The binder covered a largely nonpolar surface of an SRPBCC family protein from Sphingobacteriaceae, made up of a helical stretch, the loop leading into it, and neighbouring strands and loops. No laboratory measurement was involved: every structure and outcome described here was computed.

Target sequence: MIEIKQTSGIYTLLNKQILPLSIDEAWSFFSAPKNLTKLTPTTMNFEITNGEYDEIYAGQIITYMVSVLPGMRTKWVTEITHVLAKTYFVDEQRFGPYALWHHEHHFKETDKGTLIHDKVVYKLPLGTVGRFVAGRFIESKLRTIFGYREAFLHRNFVQLNA

Starting binder, an 89-residue miniprotein: MKIEVETKKFIVEVEKNEYGEIEAKIFDKEGNEVALENFKDVFKKNGKIFLKLFKIVISYMMQGDDEEIIKELSAVLKELLEAYEEENQ

Here is the predicted structure of the unmutated complex.
Amino acid sequence: MIEIKQTSGIYTLLNKQILPLSIDEAWSFFSAPKNLTKLTPTTMNFEITNGEYDEIYAGQIITYMVSVLPGMRTKWVTEITHVLAKTYFVDEQRFGPYALWHHEHHFKETDKGTLIHDKVVYKLPLGTVGRFVAGRFIESKLRTIFGYREAFLHRNFVQLNA
Amino acid sequence: MKIEVETKKFIVEVEKNEYGEIEAKIFDKEGNEVALENFKDVFKKNGKIFLKLFKIVISYMMQGDDEEIIKELSAVLKELLEAYEEENQ
């Protein structure tokens, strides 16, 4: 379930999903950058371009290309700014399509599995112009992206492991 | 780079700020900043202006050229304001 709220041009996106995984299993999957690319729609052709990484670490720079629309690839540079194993990690856009993109990935063990909690704080470029003309379009795209992510995780860890 | 354009009732400033962000601001002649939302009825009657602005935002997000973005944004905002002024004569 995804919620998006905006105050003064700053958007906050919240997403939660429980998976039937131990905290160790969830951390192992989500802390491997190559697995994160699987969580975006395949039409976005998300490709890491500066190497292969088995794990994340604070200060790590990951560069990738992504097609946000067919035929429209853009470069995205992410820094992993914080890592606390099995608890959370944070990635921050250093170069990319947003004026601000800050993504927290939180993991919490529950009696039904592991709660995966995403918090994204973002800002559109070009100030009020960007917000006014593209705000709803970008919200819609993000709902689609996180919907795909939720369906993938459900299919991969709930349906196929049943 | 900074472009300032003036219409009958407004001043538009489009520039790249000290943080590397392109900002667009609209002021009345008394120096008060005017929100883009004040012009929403013009967008309803001029869907092409809205589409031009939308394409500029998308071009910027797809890493388009800053000088072209500033020039195009200045021109389209001027067009918007002139359309508003014609409707409110």
């Amino acid at each position: 379930m995804i919620e998006i709220k905006q105050t003064s041009g700053i958007y906050t996106l919240l997403n939660k999903q429980i998976l039937p995984l131990s905290i160790d299993e969830a951390w192992s999957f989500f802390s491997a950058p190559k697995n994160l690319t699987k969580l975006t729609p395949t039409t976005m052709n998300f490709e890491i371009t500066n190497g292969e990484y088995d794990e994340i670490y604070a200060g790590q720079i990951i560069t990738y290309m992504v097609s946000v629309l067919p035929g429209m690839r853009t470069k995205w540079v992410t820094e992993i700014t914080h890592v606390l194993a099995k608890t959370y990690f944070v990635d921050e856009q250093r170069f990319g399509p947003y004026a601000l993109w800050h993504h927290e990935h939180h993991f919490k063990e529950t009696d039904k599995g592991t709660l995966i909690h995403d918090k994204v704080v973002y800002k559109l470029p070009l100030g009020t112009v960007g917000r006014f003309v593209a705000g709803r379009f970008i919200e819609s795209k993000l709902r689609t992206i996180f919907g795909y992510r939720e369906a993938f995780l459900h299919r991969n860890f709930v349906q196929l492991n049943a | 780079m900074k472009i300032e354009v003036e219409t009958k009732k407004f001043i538009v400033e489009v520039e790249k700020n000290e943080y590397g962000e392109i900002e667009a601001k609209i002021f009345d002649k008394e120096g008060n900043e005017v929100a883009l939302e004040n012009f929403k009825d013009v967008f309803k009657k001029n869907g092409k202006i809205f589409l031009k602005l939308f394409k500029i935002v998308i071009s910027y997000m797809m890493q388009g050229d800053d000088e072209e973005i500033i020039k195009e944004l200045s021109a389209v905002l001027k067009e918007l304001l002139e359309a508003y002024e014609e409707e409110n004569q």

The binder's second helix lay along the target's Val133, Ala134 and Phe137 and reached Pro97, Tyr98 and Pro125, while its first helix met the target's Phe132. Each variant was compared with the template, the best design up to that point.

The first variant, G47P+Q63G, changed Gly47 in the second helix, which had no steady target contact, and Gln63 in a loop, which hydrogen-bonded to the target's Thr74 and Lys75 backbone. Predicted binding was improved, and this became the template. Neither new residue held a contact, so the interface did not readily explain the gain. Proline may have stiffened the start of the helix, but the pair was tested together.

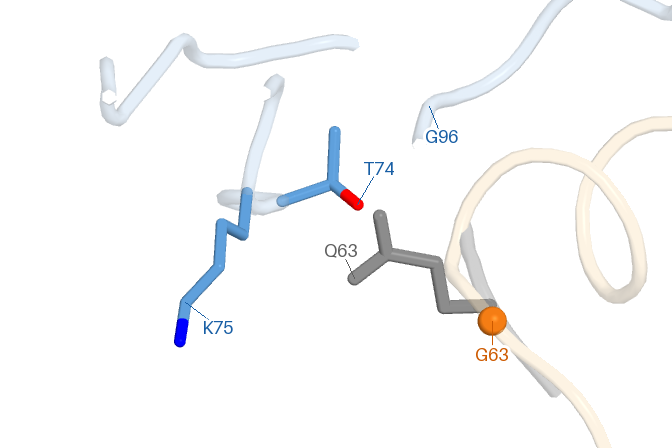
Q63G beside the target's Thr74, Lys75 and Gly96, with the old side chain gray, the new one orange and target residues blue. Here and below, any dashes link polar atoms that lie close in one sampled model; the description keeps to bonds found in a majority of the models.

F50L shrank a second-helix residue that rested on the target's Phe132 and Val133. Predicted affinity was unchanged, and the template stayed. Leucine kept only Val133, suggesting that a smaller nonpolar side chain sufficed.

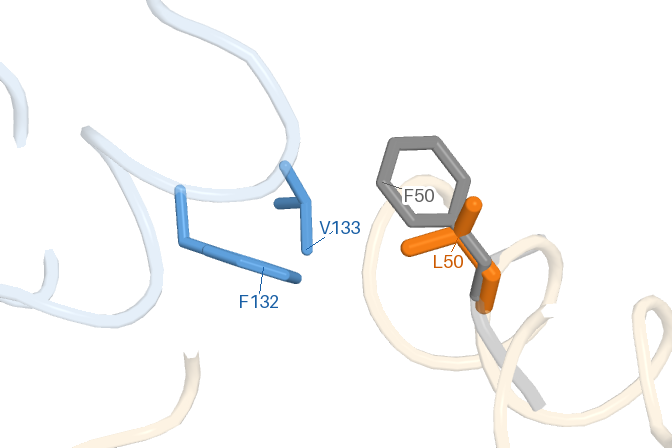
F50L with the target's Phe132 and Val133.

F43Y+V57W altered Phe43, which touched the target's Phe132, and Val57, which sat against its Leu126, Gly130 and Val133. The variant was predicted to bind worse. Tyr43 kept its partner, and Trp57 reached further, hydrogen-bonding to the target's Pro125 backbone. However, the binder's Met61 lost Tyr98 and Ile138. The large indole may have crowded it, although the tyrosine could also have contributed.

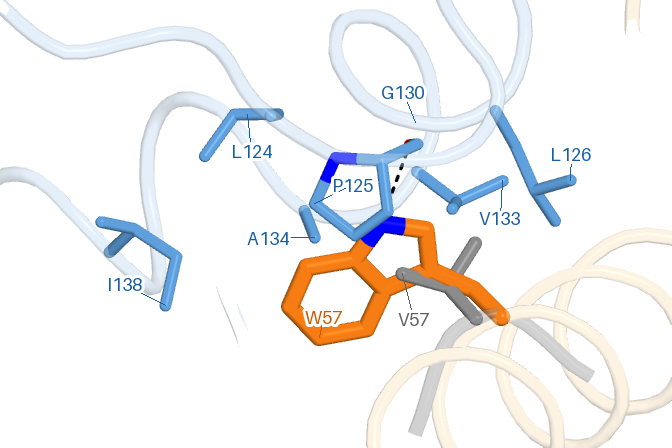
V57W among the target's Pro125, Leu126, Gly130, Val133, Ala134 and Ile138.

In F54Y+M61N, the replaced phenylalanine had lain on the target's Val133, Ala134 and Phe137, and the methionine on its Pro97, Tyr98, Pro125 and Ile138. Predicted binding was reduced. The binder shifted, with Tyr54 reaching the target's Leu69 and Asn61 hydrogen-bonding to the backbone of Gly96 and Tyr98. These bonds perhaps repaid too little of methionine's nonpolar packing, but neither mutation was isolated.

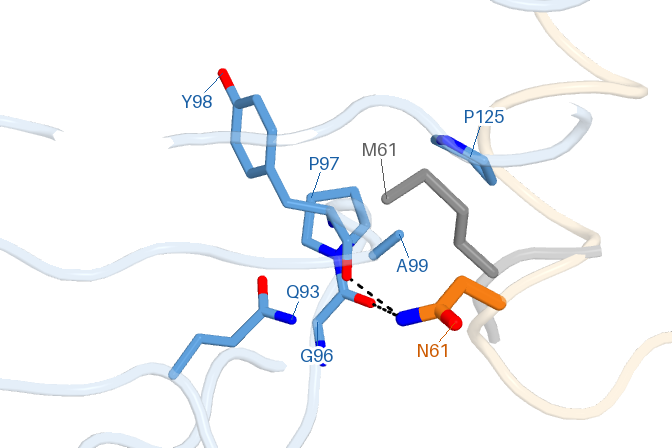
M61N near the target's Gly96, Pro97, Tyr98 and Pro125, with the old binder laid onto the new pose.

F43W enlarged the first-helix ring that met the target's Phe132. This variant ranked lower. Tryptophan added a contact with Val133, while the binder's Phe50 lost Phe132, so the bulkier ring may have displaced its neighbour.

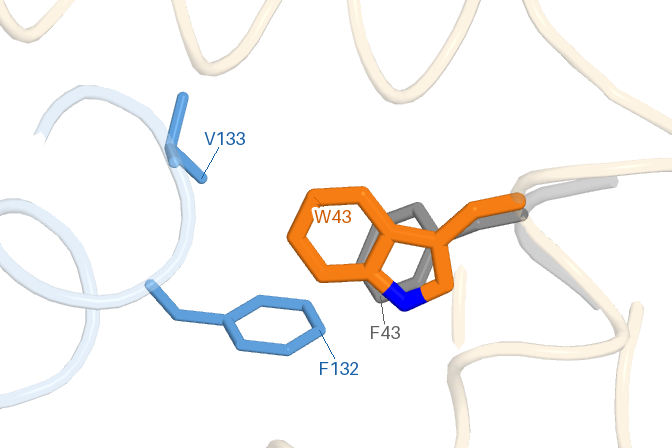
F43W against the target's Phe132 and Val133.

K40I+F50R changed two binder residues that touched the target's Phe132, with Phe50 also covering Val133. Predicted affinity was lower. Ile40 stayed on Phe132, but Arg50 only grazed Val133, and a new salt bridge from the binder's Glu37 to the target's Arg131 did not compensate. Since leucine had been tolerated at position 50, a charge on this nonpolar patch was a plausible, unproven cause.

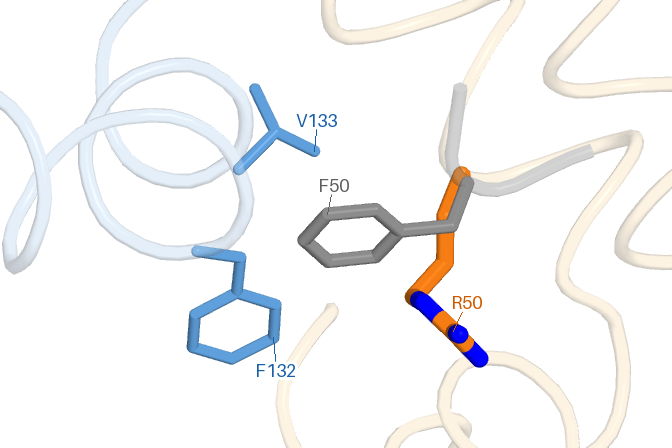
F50R near the target's Phe132 and Val133.

I22F+L53M replaced a strand residue resting on the target's Leu126 and a helix residue spanning its Val129 and Val133. The pair reduced predicted binding. Phe22 retained Leu126 and Met53 retained only Val133, while the binder's Met61 lost Tyr98. The new shapes may have disturbed the seating of the second helix, with the share of each unknown.

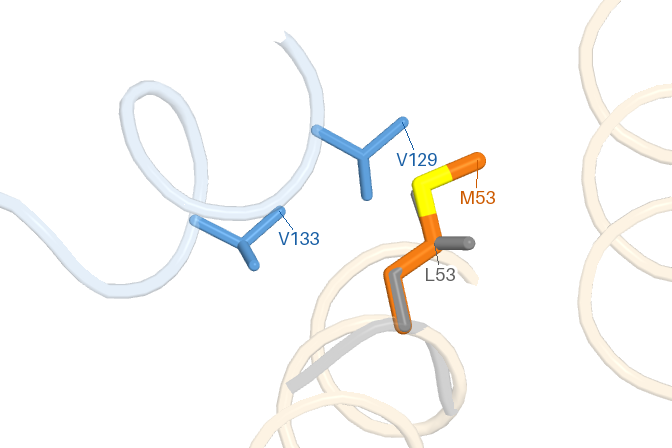
L53M alongside the target's Val129 and Val133.

E21Y exchanged a glutamate in the binder's third strand that formed a salt bridge with the target's Lys123. The design was predicted to bind worse. Tyrosine leaned on the target's Ala99 instead, probably a poor substitute for the charge pair.

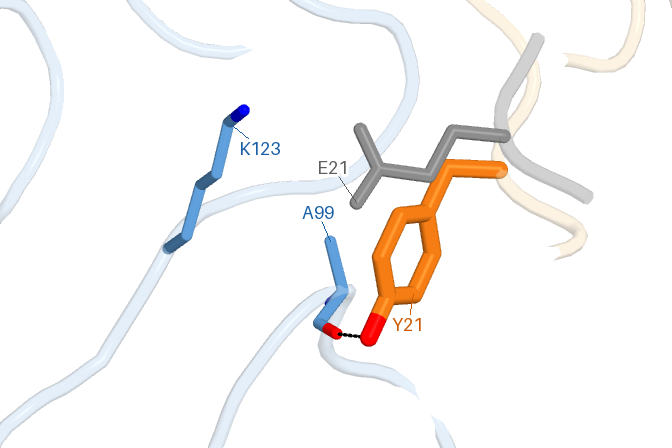
E21Y with the target's Ala99 and Lys123.

E37F put an aromatic ring in place of a first-helix glutamate that lay against the target's Phe132. Predicted binding fell sharply. No reliable bound arrangement emerged, leaving no contacts to explain the loss, although pairing two rings might have seemed attractive.

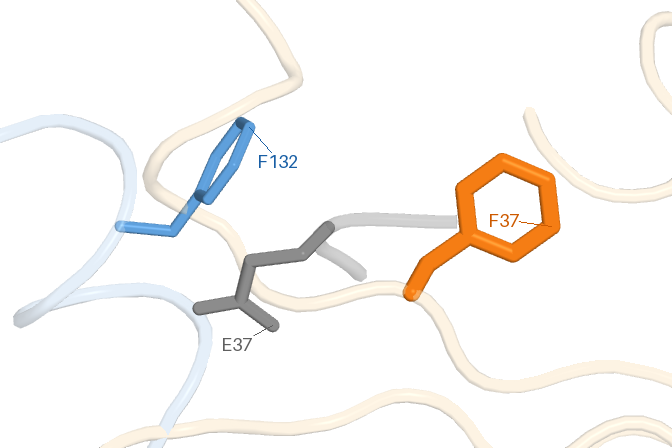
E37F near the target's Phe132, with the variant laid onto the earlier design's pose.

L53H introduced a polar ring where leucine touched the target's Val129 and Val133. The variant ranked level with the template, which was retained. Histidine kept Val133 alone, and the binder's Glu37 paired with the target's Arg131. The Val129 contact therefore seemed dispensable at this position.

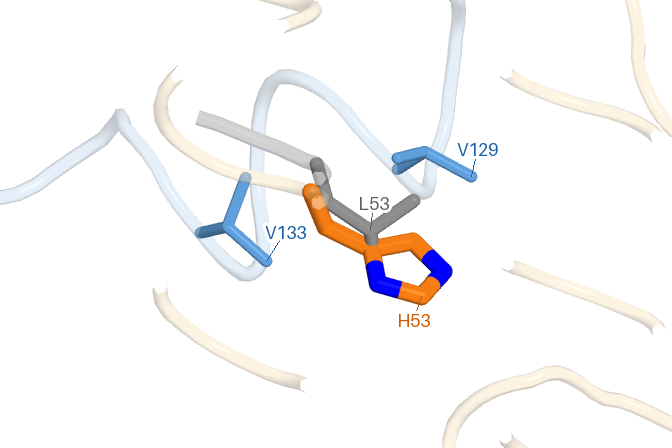
L53H beside the target's Val129 and Val133.

Y60A cut back a second-helix tyrosine that lay on the target's Pro125 and Leu126. Predicted affinity was higher, and the variant became the template. Alanine still touched both residues, while the binder's Ile58 gained the target's Leu69 and its Met62 gained Arg73 and Thr74. Removing the ring apparently let the helix settle against the target's strands.

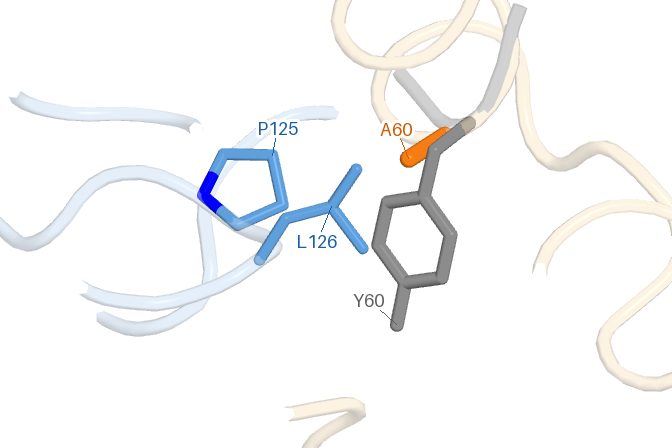
Y60A against the target's Pro125 and Leu126.

E21D+L36M shortened the binder's acid paired with the target's Lys123 and replaced the leucine on its Val129 and Phe132. Predicted binding was unchanged, and neither mutation was kept. Both new residues preserved those contacts, consistent with a need for charge at position 21 and nonpolar packing at 36, with some freedom of shape.

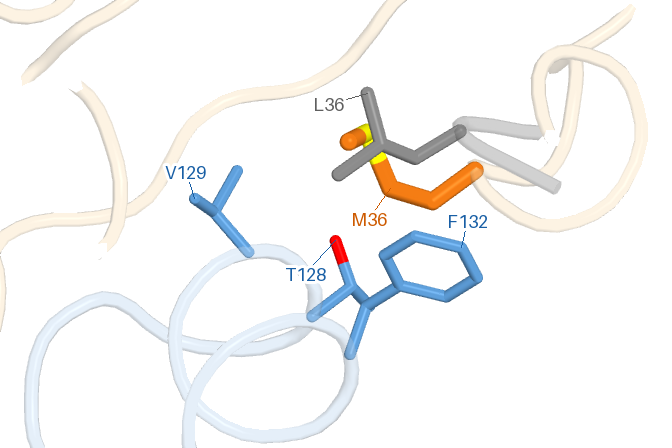
L36M near the target's Thr128, Val129 and Phe132.

G63Q restored the original glutamine where glycine made no lasting contact. The variant ranked about the same, so glycine remained. Gln63 hydrogen-bonded to the target's Thr74 and the backbone of Lys75 and Gly96, bonds that perhaps only replaced those with water. This pointed to Pro47 as the likelier source of the first gain, although the template had since acquired Ala60.

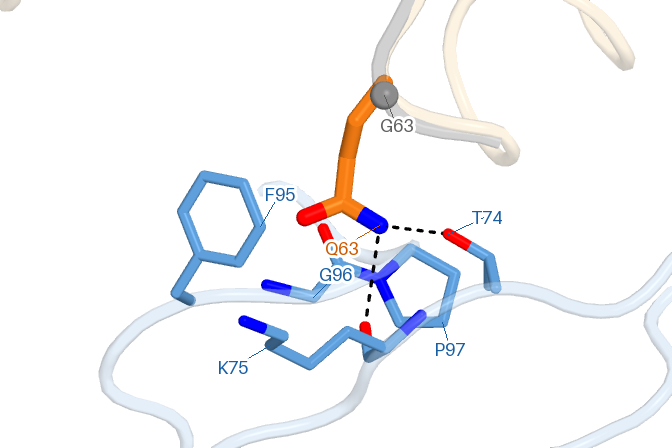
G63Q among the target's Thr74, Lys75, Phe95, Gly96 and Pro97.

L53K+F54H changed adjacent residues that covered the target's Val133 and its Ala134 and Phe137, respectively. The design was predicted to bind far worse. It had no dependable docked position. Placing a charge and a polar ring on this nonpolar helix was probably costly, though their separate effects were unknown.

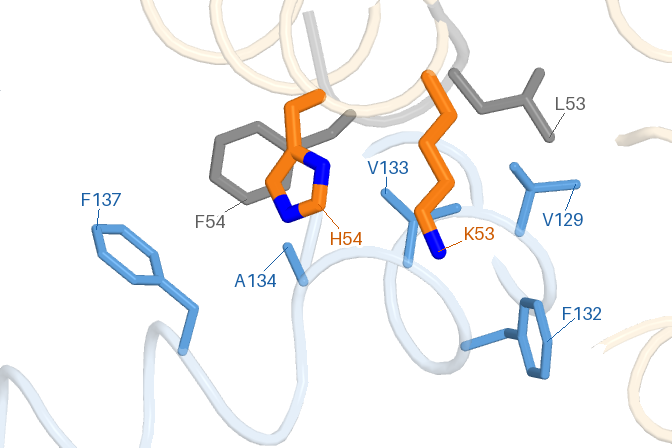
L53K+F54H by the target's Val129, Phe132, Val133, Ala134 and Phe137.

A60Y+M61V returned tyrosine to the position on the target's Pro125 and Leu126 and shortened the methionine spanning its Pro97, Tyr98, Pro125 and Ile138. The variant ranked lower. Tyr60 touched the same pair, but Val61 kept only Pro97, adding a backbone hydrogen bond to the target's Thr74. Undoing Y60A could itself have explained the decline, and valine's shorter reach may have added to it.

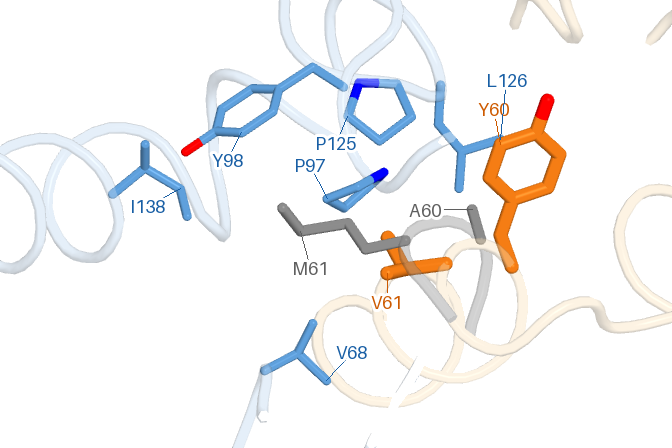
A60Y+M61V with the target's Pro97, Tyr98, Pro125, Leu126 and Ile138.

The best design overall carried G47P+Y60A+Q63G. It ranked higher than the starting binder, and its interface was predicted with confidence.

Final sequence: MKIEVETKKFIVEVEKNEYGEIEAKIFDKEGNEVALENFKDVFKKNPKIFLKLFKIVISAMMGGDDEEIIKELSAVLKELLEAYEEENQ

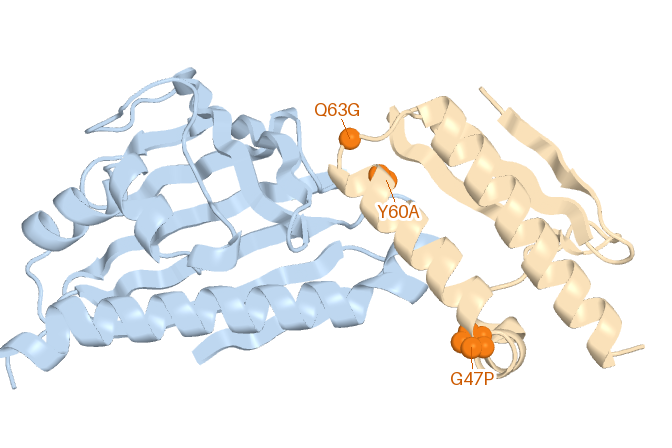
The final complex, with the target pale blue, the binder pale orange and side chains differing from the start as orange spheres.

For this target, the predictions favored a closely fitted nonpolar second helix: Phe54 on the target's Ala134 and Phe137, a compact Val57 by its Gly130, and a long Met61 reaching its Pro97, Tyr98 and Ile138. These three binder residues were changed only in pairs of mutations, so their individual importance remained an inference. Clearer preferences were a small residue at binder position 60, an acid at 21 facing the target's Lys123, and phenylalanine over tryptophan at 43. Position 50 accepted leucine and 53 accepted histidine, while Pro47 possibly helped without touching the target.

The predictions argued against phenylalanine in place of the binder's Glu37 and, less certainly, against extra bulk at 57 or positive charge at 50 and 53. Additional hydrogen bonds did not by themselves raise predicted affinity, whereas trimming one oversized side chain did.